# An antibody Fv against an acetyltransferase from Stenomitos frigidus

The starting design is an antibody Fv that sits on a Stenomitos frigidus acetyltransferase, or possibly one domain of it, with both variable domains in contact. All structures and binding outcomes here are computed estimates, and none has been measured.

Target: MLLQDKRTGSLIEVVEIVDLINPAKDKISGRVQSGEEEQDKEPIAKATLVFPSGESLPRCWIDADYRETKTSGK

Starting design: VH: QVQLRESGPGLVKPSQTLSLTCTVSGDSISTARYFWNWIRQRPGRGLEWIGYILIGVNTDYNPSLRSRIAISLETAKNQLSLRLSSVSAADTAIYYCARLDIVFVSGVVNLYFAFWGQGTLVTVSS VL: DIQMTQSPSSLSASVGDRVTITCRASHNLTSALNWYQQKPGKAPKLLIYAASNLESGVPSRFSGSGSRTDFTLTISSLQPEDFAAYYCQQGRGMLATFGQGTRLEIK

The two are predicted to dock like this:
């Protein structure tokens, strides 16, 4: 699965999809796509990632409080 | 082939703790690849997700039930467990265990329940 | 929270009829929507995954369509064994959400 780093425009190969969809994880293990050579895995913050179309990741993958009601001022 | 089977008492008194076990055969629950879930169905009602466990990572629960739920694994027996405290008649249901699978096909990540236990009825009655 | 609204709640039909059941999501699922069949006293069984893909062993009279928020399950020619409850489920997030179900009964 390929995502895009919105800061650099680089494509990122997601190593573990489980980490991507789990809102308890703030980072994924990814490989930056750089020409023909395979890169090493590195931790990449989900907050910097979008789909290659530019669309944002679903909130249910990134916000652990997605289903909880937030109380203001607490 | 993966098979799941629920077991536990069929009758529980109000205010007690409901305890269920799901035995998994044909696969190991010791791998961090699958989300093992509990789902229930109240009489005449739809399916209600209770929670999941991912071994070595985390649990998460339905917010409406979170304060009363504990899901755990017994890896030596290849089992997952559900404990639901302070039960009432509203907790009468068929309880299922199910494995949540992750697939990535044609650019889409999808999560679905391909494997279910047969279900076990728990009645909460005085 | 991803809400799933399923309609109709119940439906009466005859063998040979074409039946359509709909599911609407509160959030964009892309195509991450699954359909289940549940017969009385049995666990749910996966029919359709990712909106339109038939699970292995599911008869071709079942089909799924839709994307984003609006999805449809179609049974092209009802058989006696198709009288059951049907549920949609959002496959986008790990905190699973089901539609309230549709009971399909013999007319």
């Amino acid at each position: 699965m390929l995502l895009q780093d919105k800061r650099t425009g680089s494509l990122i190969e997601v190593v573990e999809i489980v980490d991507l969809i789990n809102p308890a994880k703030d980072k994924i293990s990814g490989r930056v796509q750089s020409g023909e050579e395979e890169q090493d895995k590195e931790p990449i913050a989900k907050a910097t990632l979008v789909f290659p179309s530019g669309e944002s990741l679903p909130r249910c993958w990134i916000d652990a409080d997605y289903r909880e009601t937030k109380t203001s001022g607490k | 082939q993966v098979q799941l089977r629920e077991s536990g008492p069929g009758l529980v008194k109000p205010s007690q703790t409901l305890s269920l076990t799901c035995t998994v055969s044909g696969d190991s629950i010791s791998t961090a690849r699958y989300f093992w879930n509990w789902i229930r169905q109240r009489p005449g009602r739809g399916l209600e997700w209770i929670g999941y466990i991912l071994i070595g990572v985390n649990t998460d629960y339905n917010p409406s039930l979170r304060s009363r739920i504990a899901i755990s694994l017994e890896t030596a027996k290849n089992q997952l467990s559900l404990r639901l405290s302070s039960v009432s008649a509203a907790d009468t249901a068929i309880y299922y265990c199910a494995r949540l699978d992750i697939v990535f096909v044609s650019g889409v990540v999808n999560l679905y329940f391909a494997f279910w236990g047969q279900g076990t009825l728990v009645t909460v009655s005085s | 929270d991803i809400q799933m609204t399923q309609s109709p709640s119940s439906l009466s039909a005859s063998v040979g009829d074409r039946v359509t059941i709909t599911c609407r999501a509160s959030h964009n699922l892309t195509s991450a929507l699954n359909w289940y069949q549940q017969k009385p006293g049995k666990a749910p069984k996966l029919l359709i995954y990712a909106a339109s893909n038939l699970e292995s062993g599911v008869p071709s009279r079942f089909s799924g369509s839709g994307s984003r928020t609006d999805f449809t399950l179609t049974i092209s020619s009802l058989q006696p064994e198709d009288f059951a409850a049907y549920y949609c489920q959002q496959g986008r997030g790990m905190l699973a959400t089901f539609g309230q179900g549709t009971r399909l009964e013999i007319k």

Numbering runs sequentially along each chain rather than by an antibody scheme. Binder residues carry VH or VL, and all others belong to the target.

In CDR-H3, VH Ile102, Phe104, Val109 and Leu111 cover a nonpolar patch formed by Met1, Ile17, Val18, Ile21 and Trp61. In CDR-L3, VL Arg92 lies against Pro58 and makes a backbone hydrogen bond to Trp61, while VL Met94 rests on Ile21 and Asn22. VH Asn58 hydrogen-bonds to Asn22, and framework residues reach Tyr66, Arg67 and Glu68.

Each step is compared with the parent sequence, the best design up to that point.

## CDR-H3 and its neighbours

Step 1. What follows from VH p.Phe104Leu / VL p.Arg92Leu?

Prediction: The pair is expected to strengthen binding, and it becomes the parent sequence. VH Leu104 keeps Met1 but gives up Ile17. VL Leu92 retains Pro58 and the backbone hydrogen bond while adding packing against Cys60 and Trp61. Leucine plausibly suits that nonpolar surface, though neither swap is tested alone.

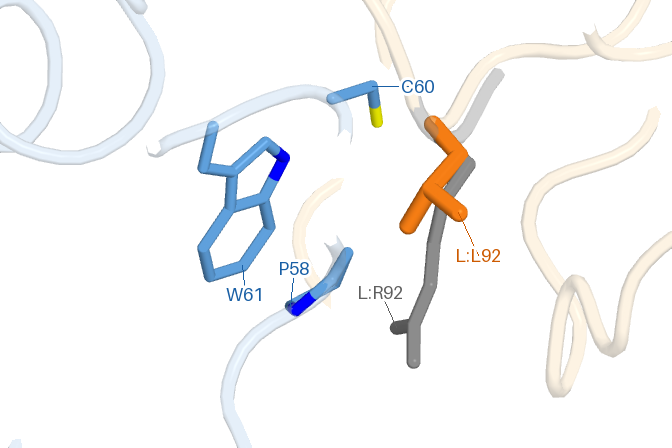
VL p.Arg92Leu beside Pro58, Cys60 and Trp61, with the old side chain gray, the new one orange and target residues blue. Only one of the repeated predictions is pictured each time, with dashes for its possible hydrogen bonds; a bond that most other predictions lack is treated as absent in the text.

Step 2. How does VH p.Asn58Ser / p.Val109Thr fare?

Prediction: Modelled binding weakens sharply, and no reliable pose emerges. In the parent, VH Asn58 bonds to Asn22 and rests on Ala24, while VH Val109 covers Met1, Ile17 and Trp61. Serine may be too short for the bond, and threonine brings a hydroxyl to an oily site.

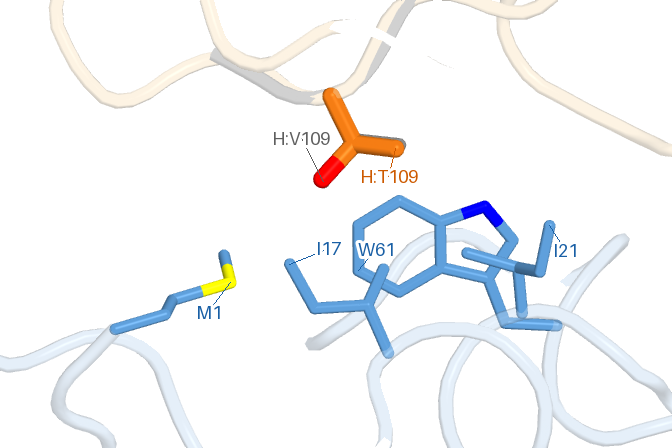
VH p.Val109Thr overlaid on the parent's pose, with Met1, Ile17, Ile21 and Trp61.

Step 3. What about VH p.Val109Tyr / VL p.Met94Asn?

Prediction: These swaps are predicted to weaken binding greatly, leaving the placement uncertain. Tyrosine could crowd the space VH Val109 fills, and polar asparagine may poorly replace VL Met94 against Ile21, Asn22 and Pro23.

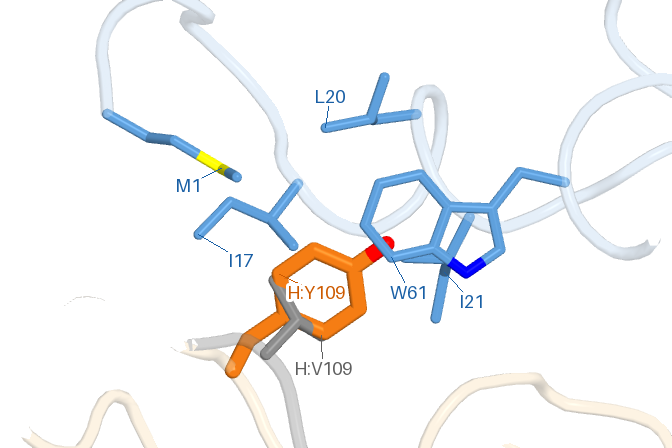
VH p.Val109Tyr overlaid on the parent's pose, with Met1, Ile17, Leu20, Ile21 and Trp61.

Step 4. What does VH p.Leu104His do?

Prediction: This swap alone greatly weakens computed binding, and the model cannot settle on a pose. Leucine and phenylalanine both pack against Met1 here, so histidine's polarity is a likelier problem than its ring.

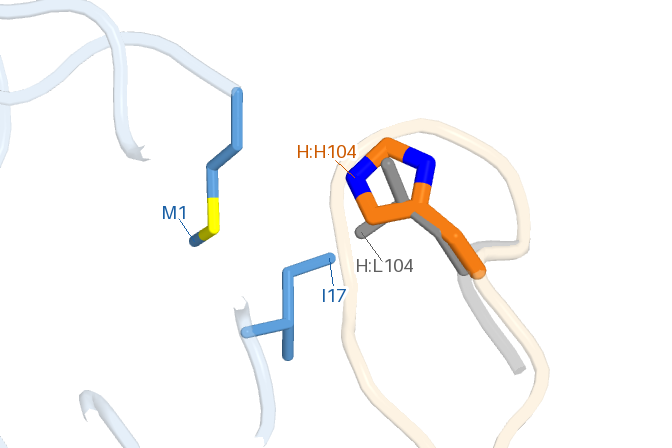
VH p.Leu104His overlaid on the parent's pose, with Met1 and Ile17.

Step 5. Where does VH p.Ile102Tyr / VL p.Leu92Arg lead?

Prediction: Binding is expected to stay about level, and the parent sequence stands. VH Tyr102 keeps Val18 and trades Ile21 for Ile17. VL Arg92 holds Pro58, Cys60 and the backbone bond but stops packing on Trp61. The effects may be small or may cancel.

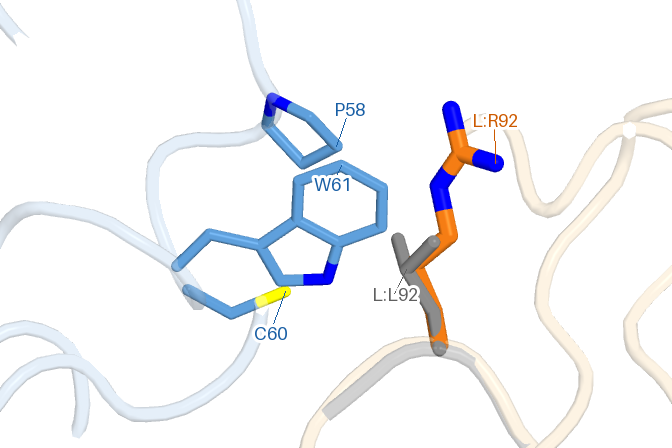
VL p.Leu92Arg with Pro58, Cys60 and Trp61.

## CDR-H2 and the CDR3 loops

Step 6. What is the effect of VH p.Tyr52Arg?

Prediction: It is predicted to weaken binding. The tyrosine only grazes Asn22, and arginine finds no lasting partner. VH Leu104 gains Ile17, and VL Leu95 and VL Thr97 gain hydrogen bonds to Arg67, but the bond from VH Asn58 to Asn22 disappears. That loss may outweigh the gains.

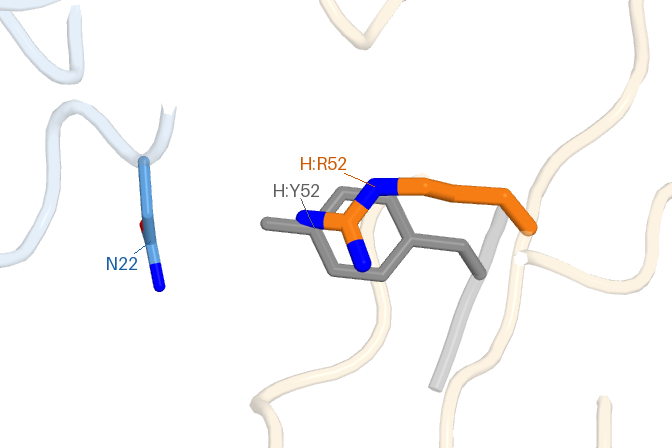
VH p.Tyr52Arg near Asn22.

Step 7. How does VH p.Asp60Ile / VL p.Leu92Ile compare?

Prediction: Computed binding weakens. VH position 60 only brushes the target with either residue. VL Ile92 keeps the backbone bond but loses packing on Trp61, perhaps because it branches closer to the backbone. VL Met94 also leaves Pro23, although VH Tyr52 gains a hydrogen bond to Asn22.

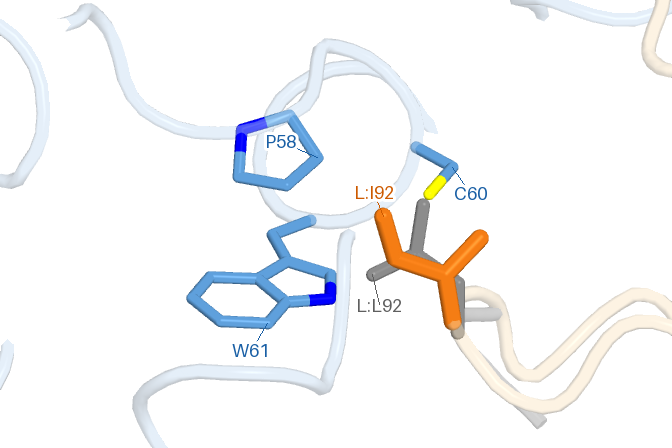
VL p.Leu92Ile with Pro58, Cys60 and Trp61.

Step 8. What comes of VH p.Asn58Thr / VL p.Leu92His?

Prediction: A large weakening of binding is expected, with no dependable pose. Threonine may miss the bond VH Asn58 makes to Asn22, and histidine may fit poorly where VL Leu92 meets Pro58, Cys60 and Trp61. Either could be responsible.

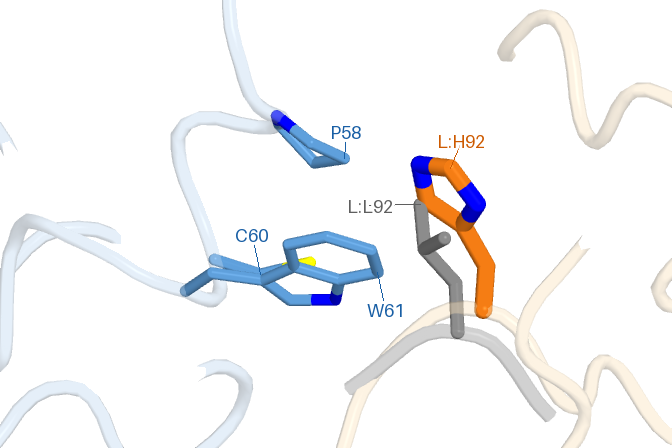
VL p.Leu92His with Pro58, Cys60 and Trp61.

Step 9. And VH p.Val109Ile / VL p.Leu92Tyr?

Prediction: The pair weakens modelled binding severely, and the Fv cannot be placed with assurance. Both original residues pack against Trp61 and both replacements are larger, so crowding is possible.

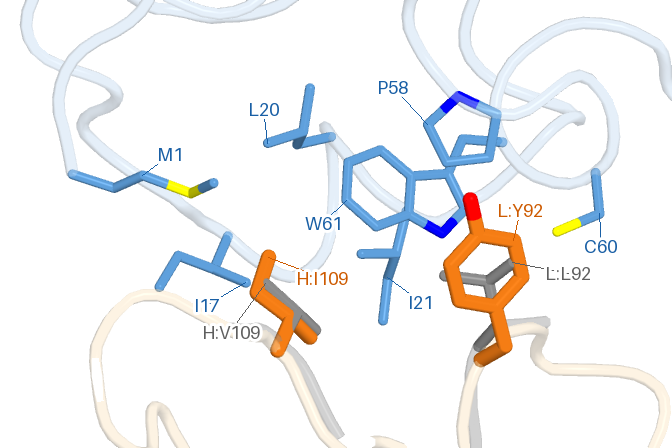
VH p.Val109Ile / VL p.Leu92Tyr with Met1, Ile17, Leu20, Ile21, Pro58, Cys60 and Trp61.

Step 10. What happens with VH p.Leu104Pro?

Prediction: Binding is predicted to weaken greatly. The contact with Met1 goes and the pose shifts. Proline is nonpolar, but it is short and restricts the backbone, so this position probably needs reach or loop freedom as well.

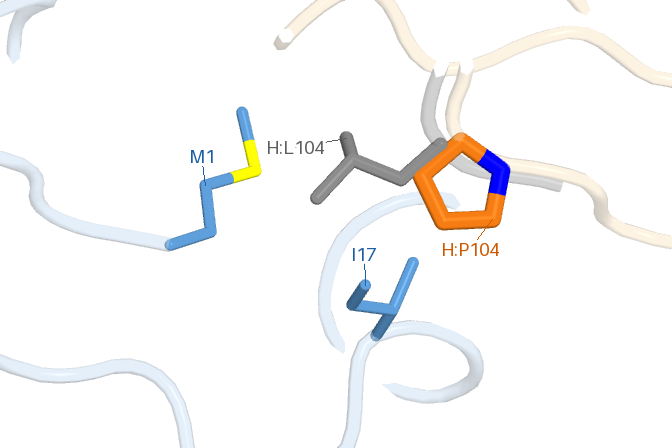
VH p.Leu104Pro with Met1 and Ile17.

Step 11. How does VH p.Leu54Pro / p.Val109Leu turn out?

Prediction: Together they weaken expected binding. VH Leu109 keeps valine's partners, Met1, Ile17 and Trp61, while VH Pro54 loses leucine's faint touch on Val18 and Asn22. VH Asn58 loses its bond to Asn22, and VL Asp1 its packing and salt bridge with Arg67. Proline may distort CDR-H2, but its part is not isolated.

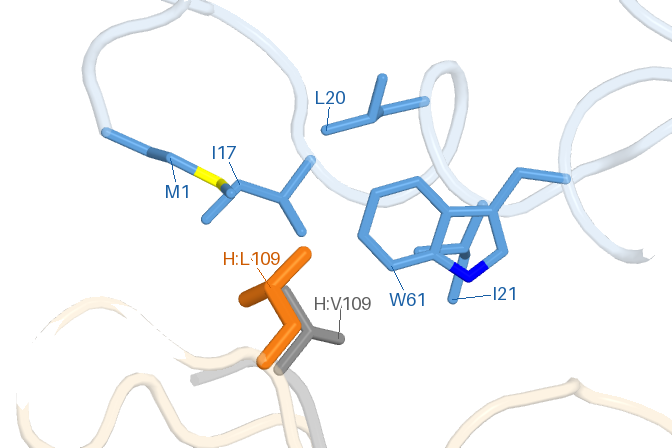
VH p.Val109Leu with Met1, Ile17, Leu20, Ile21 and Trp61.

## CDR-H1, CDR-H3 and CDR-L3

Step 12. What does VH p.Ala32Tyr / VL p.Gly93Asp bring?

Prediction: The pair is predicted to strengthen binding greatly and becomes the parent sequence. Both old residues scarcely reach the target. VH Tyr32 now lies against Val18 and Asp19 and hydrogen-bonds to Asp19, while VL Asp93 packs on Cys60 and forms a salt bridge with Arg67.

VH Asp60 also pairs with Arg67, replacing contacts from VH Pro63 and VL Asp1. VH Phe35 gains Asn22, and VH Val57 gains Lys25. Both swaps supply complementary chemistry where there was little contact, and the credit cannot be divided.

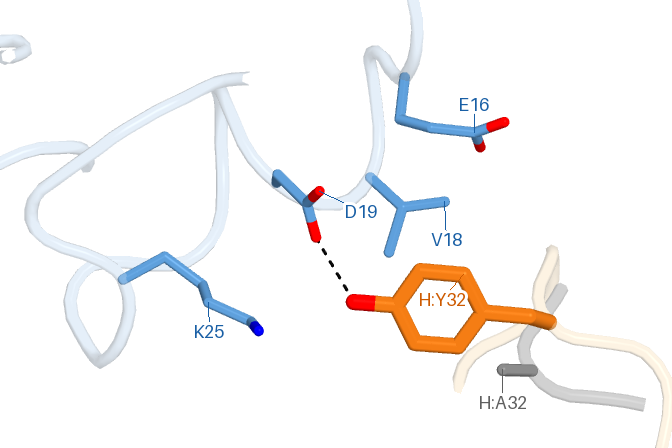
VH p.Ala32Tyr with Glu16, Val18, Asp19 and Lys25.

Step 13. What results from VH p.Ile102Tyr / VL p.Met94Ile?

Prediction: Modelled binding weakens, and the Fv adopts a different pose. VH Tyr102 keeps Ile21 and packs and hydrogen-bonds with Trp61, but leaves Ile17 and Val18. VL Ile94 meets Ile17 instead of Ile21, Asn22 and Pro23. The same tyrosine appears in the neutral step 5, so it may not be the cause alone.

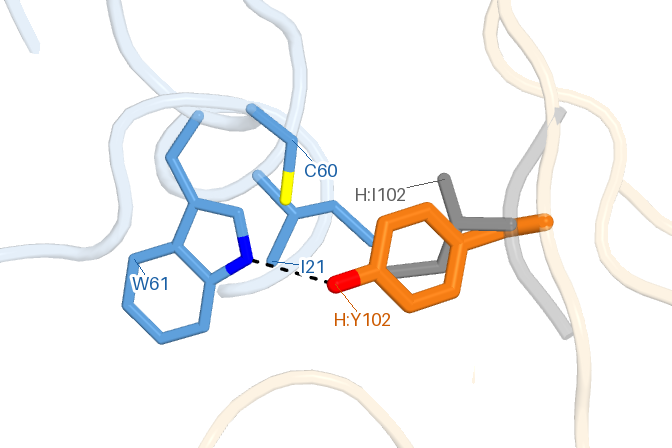
VH p.Ile102Tyr with Ile21, Cys60 and Trp61, the old binder overlaid on the new pose.

Step 14. How does VL p.Leu92Tyr fare by itself?

Prediction: It weakens computed binding sharply. Tyrosine still touches Pro58 and Cys60 but loses both the packing and the backbone bond with Trp61, and VH Phe35 leaves Asn22. Leucine, isoleucine and arginine all keep that bond, suggesting that the ring displaces the backbone. This swap could also account for step 9.

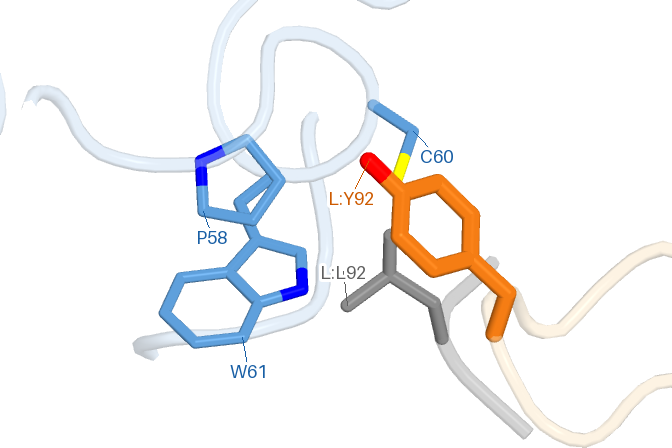
VL p.Leu92Tyr with Pro58, Cys60 and Trp61.

Step 15. What about VH p.Tyr32Thr / p.Leu111Ala?

Prediction: Binding is expected to weaken greatly. Both smaller side chains lose their hold, VH position 32 on Val18 and Asp19 and VH position 111 on Ile21, probably for lack of reach. Also lost are VH Phe35 against Asn22, VL Leu92 packing on Trp61 and the salt bridge from VL Asp93 to Arg67.

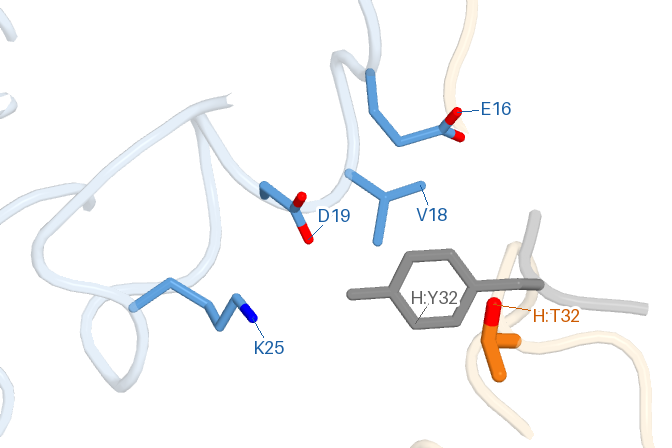
VH p.Tyr32Thr with Glu16, Val18, Asp19 and Lys25.

Step 16. What is the effect of VH p.Arg33Lys?

Prediction: Predicted binding is essentially unchanged, and the swap is not kept. Both residues are positively charged and only skim Val18.

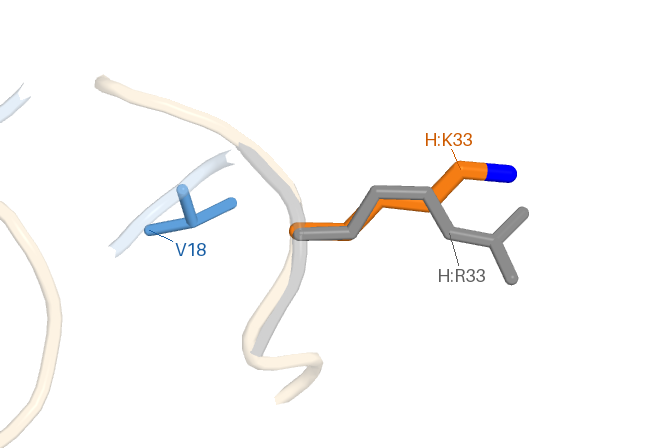
VH p.Arg33Lys near Val18.

Step 17. What does VL p.Met94Leu do?

Prediction: It is predicted to strengthen binding and is carried forward. Leucine keeps Ile21 and Asn22 but drops Pro23, so the contacts do not explain the gain. A less flexible nonpolar side chain may cost less to fix in place, although isoleucine, paired with another swap in step 13, brings no such gain.

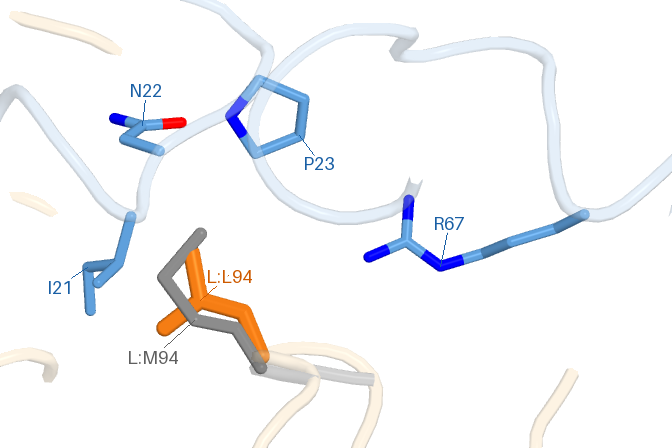
VL p.Met94Leu with Ile21, Asn22, Pro23 and Arg67.

## The whole interface

The best design comes from step 17 and combines VH p.Ala32Tyr / p.Phe104Leu with VL p.Arg92Leu / p.Gly93Asp / p.Met94Leu. Its interface is modelled with confidence, and its predicted binding is much stronger than that of the starting design.

Final design: VH: QVQLRESGPGLVKPSQTLSLTCTVSGDSISTYRYFWNWIRQRPGRGLEWIGYILIGVNTDYNPSLRSRIAISLETAKNQLSLRLSSVSAADTAIYYCARLDIVLVSGVVNLYFAFWGQGTLVTVSS VL: DIQMTQSPSSLSASVGDRVTITCRASHNLTSALNWYQQKPGKAPKLLIYAASNLESGVPSRFSGSGSRTDFTLTISSLQPEDFAAYYCQQGLDLLATFGQGTRLEIK

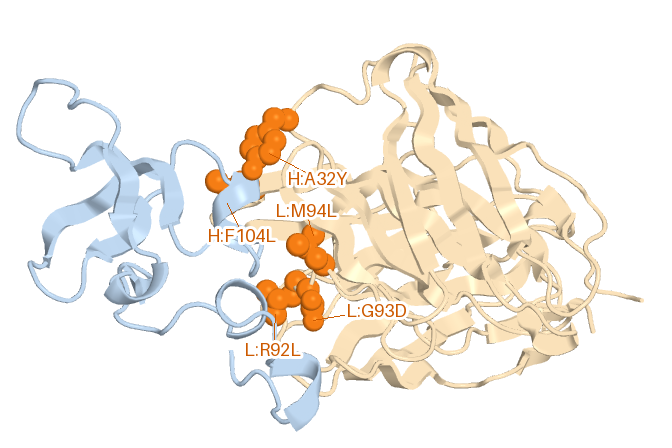
The final complex, with the target pale blue, the binder pale orange and side chains that differ from the start as orange spheres.

The predictions favor nonpolar cover for Met1, Trp61 and the helical residues Ile17, Val18 and Ile21, supplied by VH Ile102, Leu104, Val109 and Leu111 and by VL Leu94. They also favor VL Leu92, which packs on Pro58, Cys60 and Trp61 while keeping its backbone hydrogen bond.

Around that core, they favor matched polar partners: VH Tyr32 for Asp19, VH Asn58 for Asn22, VL Asp93 and VH Asp60 for Arg67, and VH Arg66 for Glu68.

The clearest swaps to avoid, each tested alone, are histidine or proline at VH 104, tyrosine at VL 92 and arginine at VH 52. Replacing VH Asn58 or Val109, or shrinking VH Tyr32 and Leu111, also looks unfavorable, though that evidence comes only from paired swaps.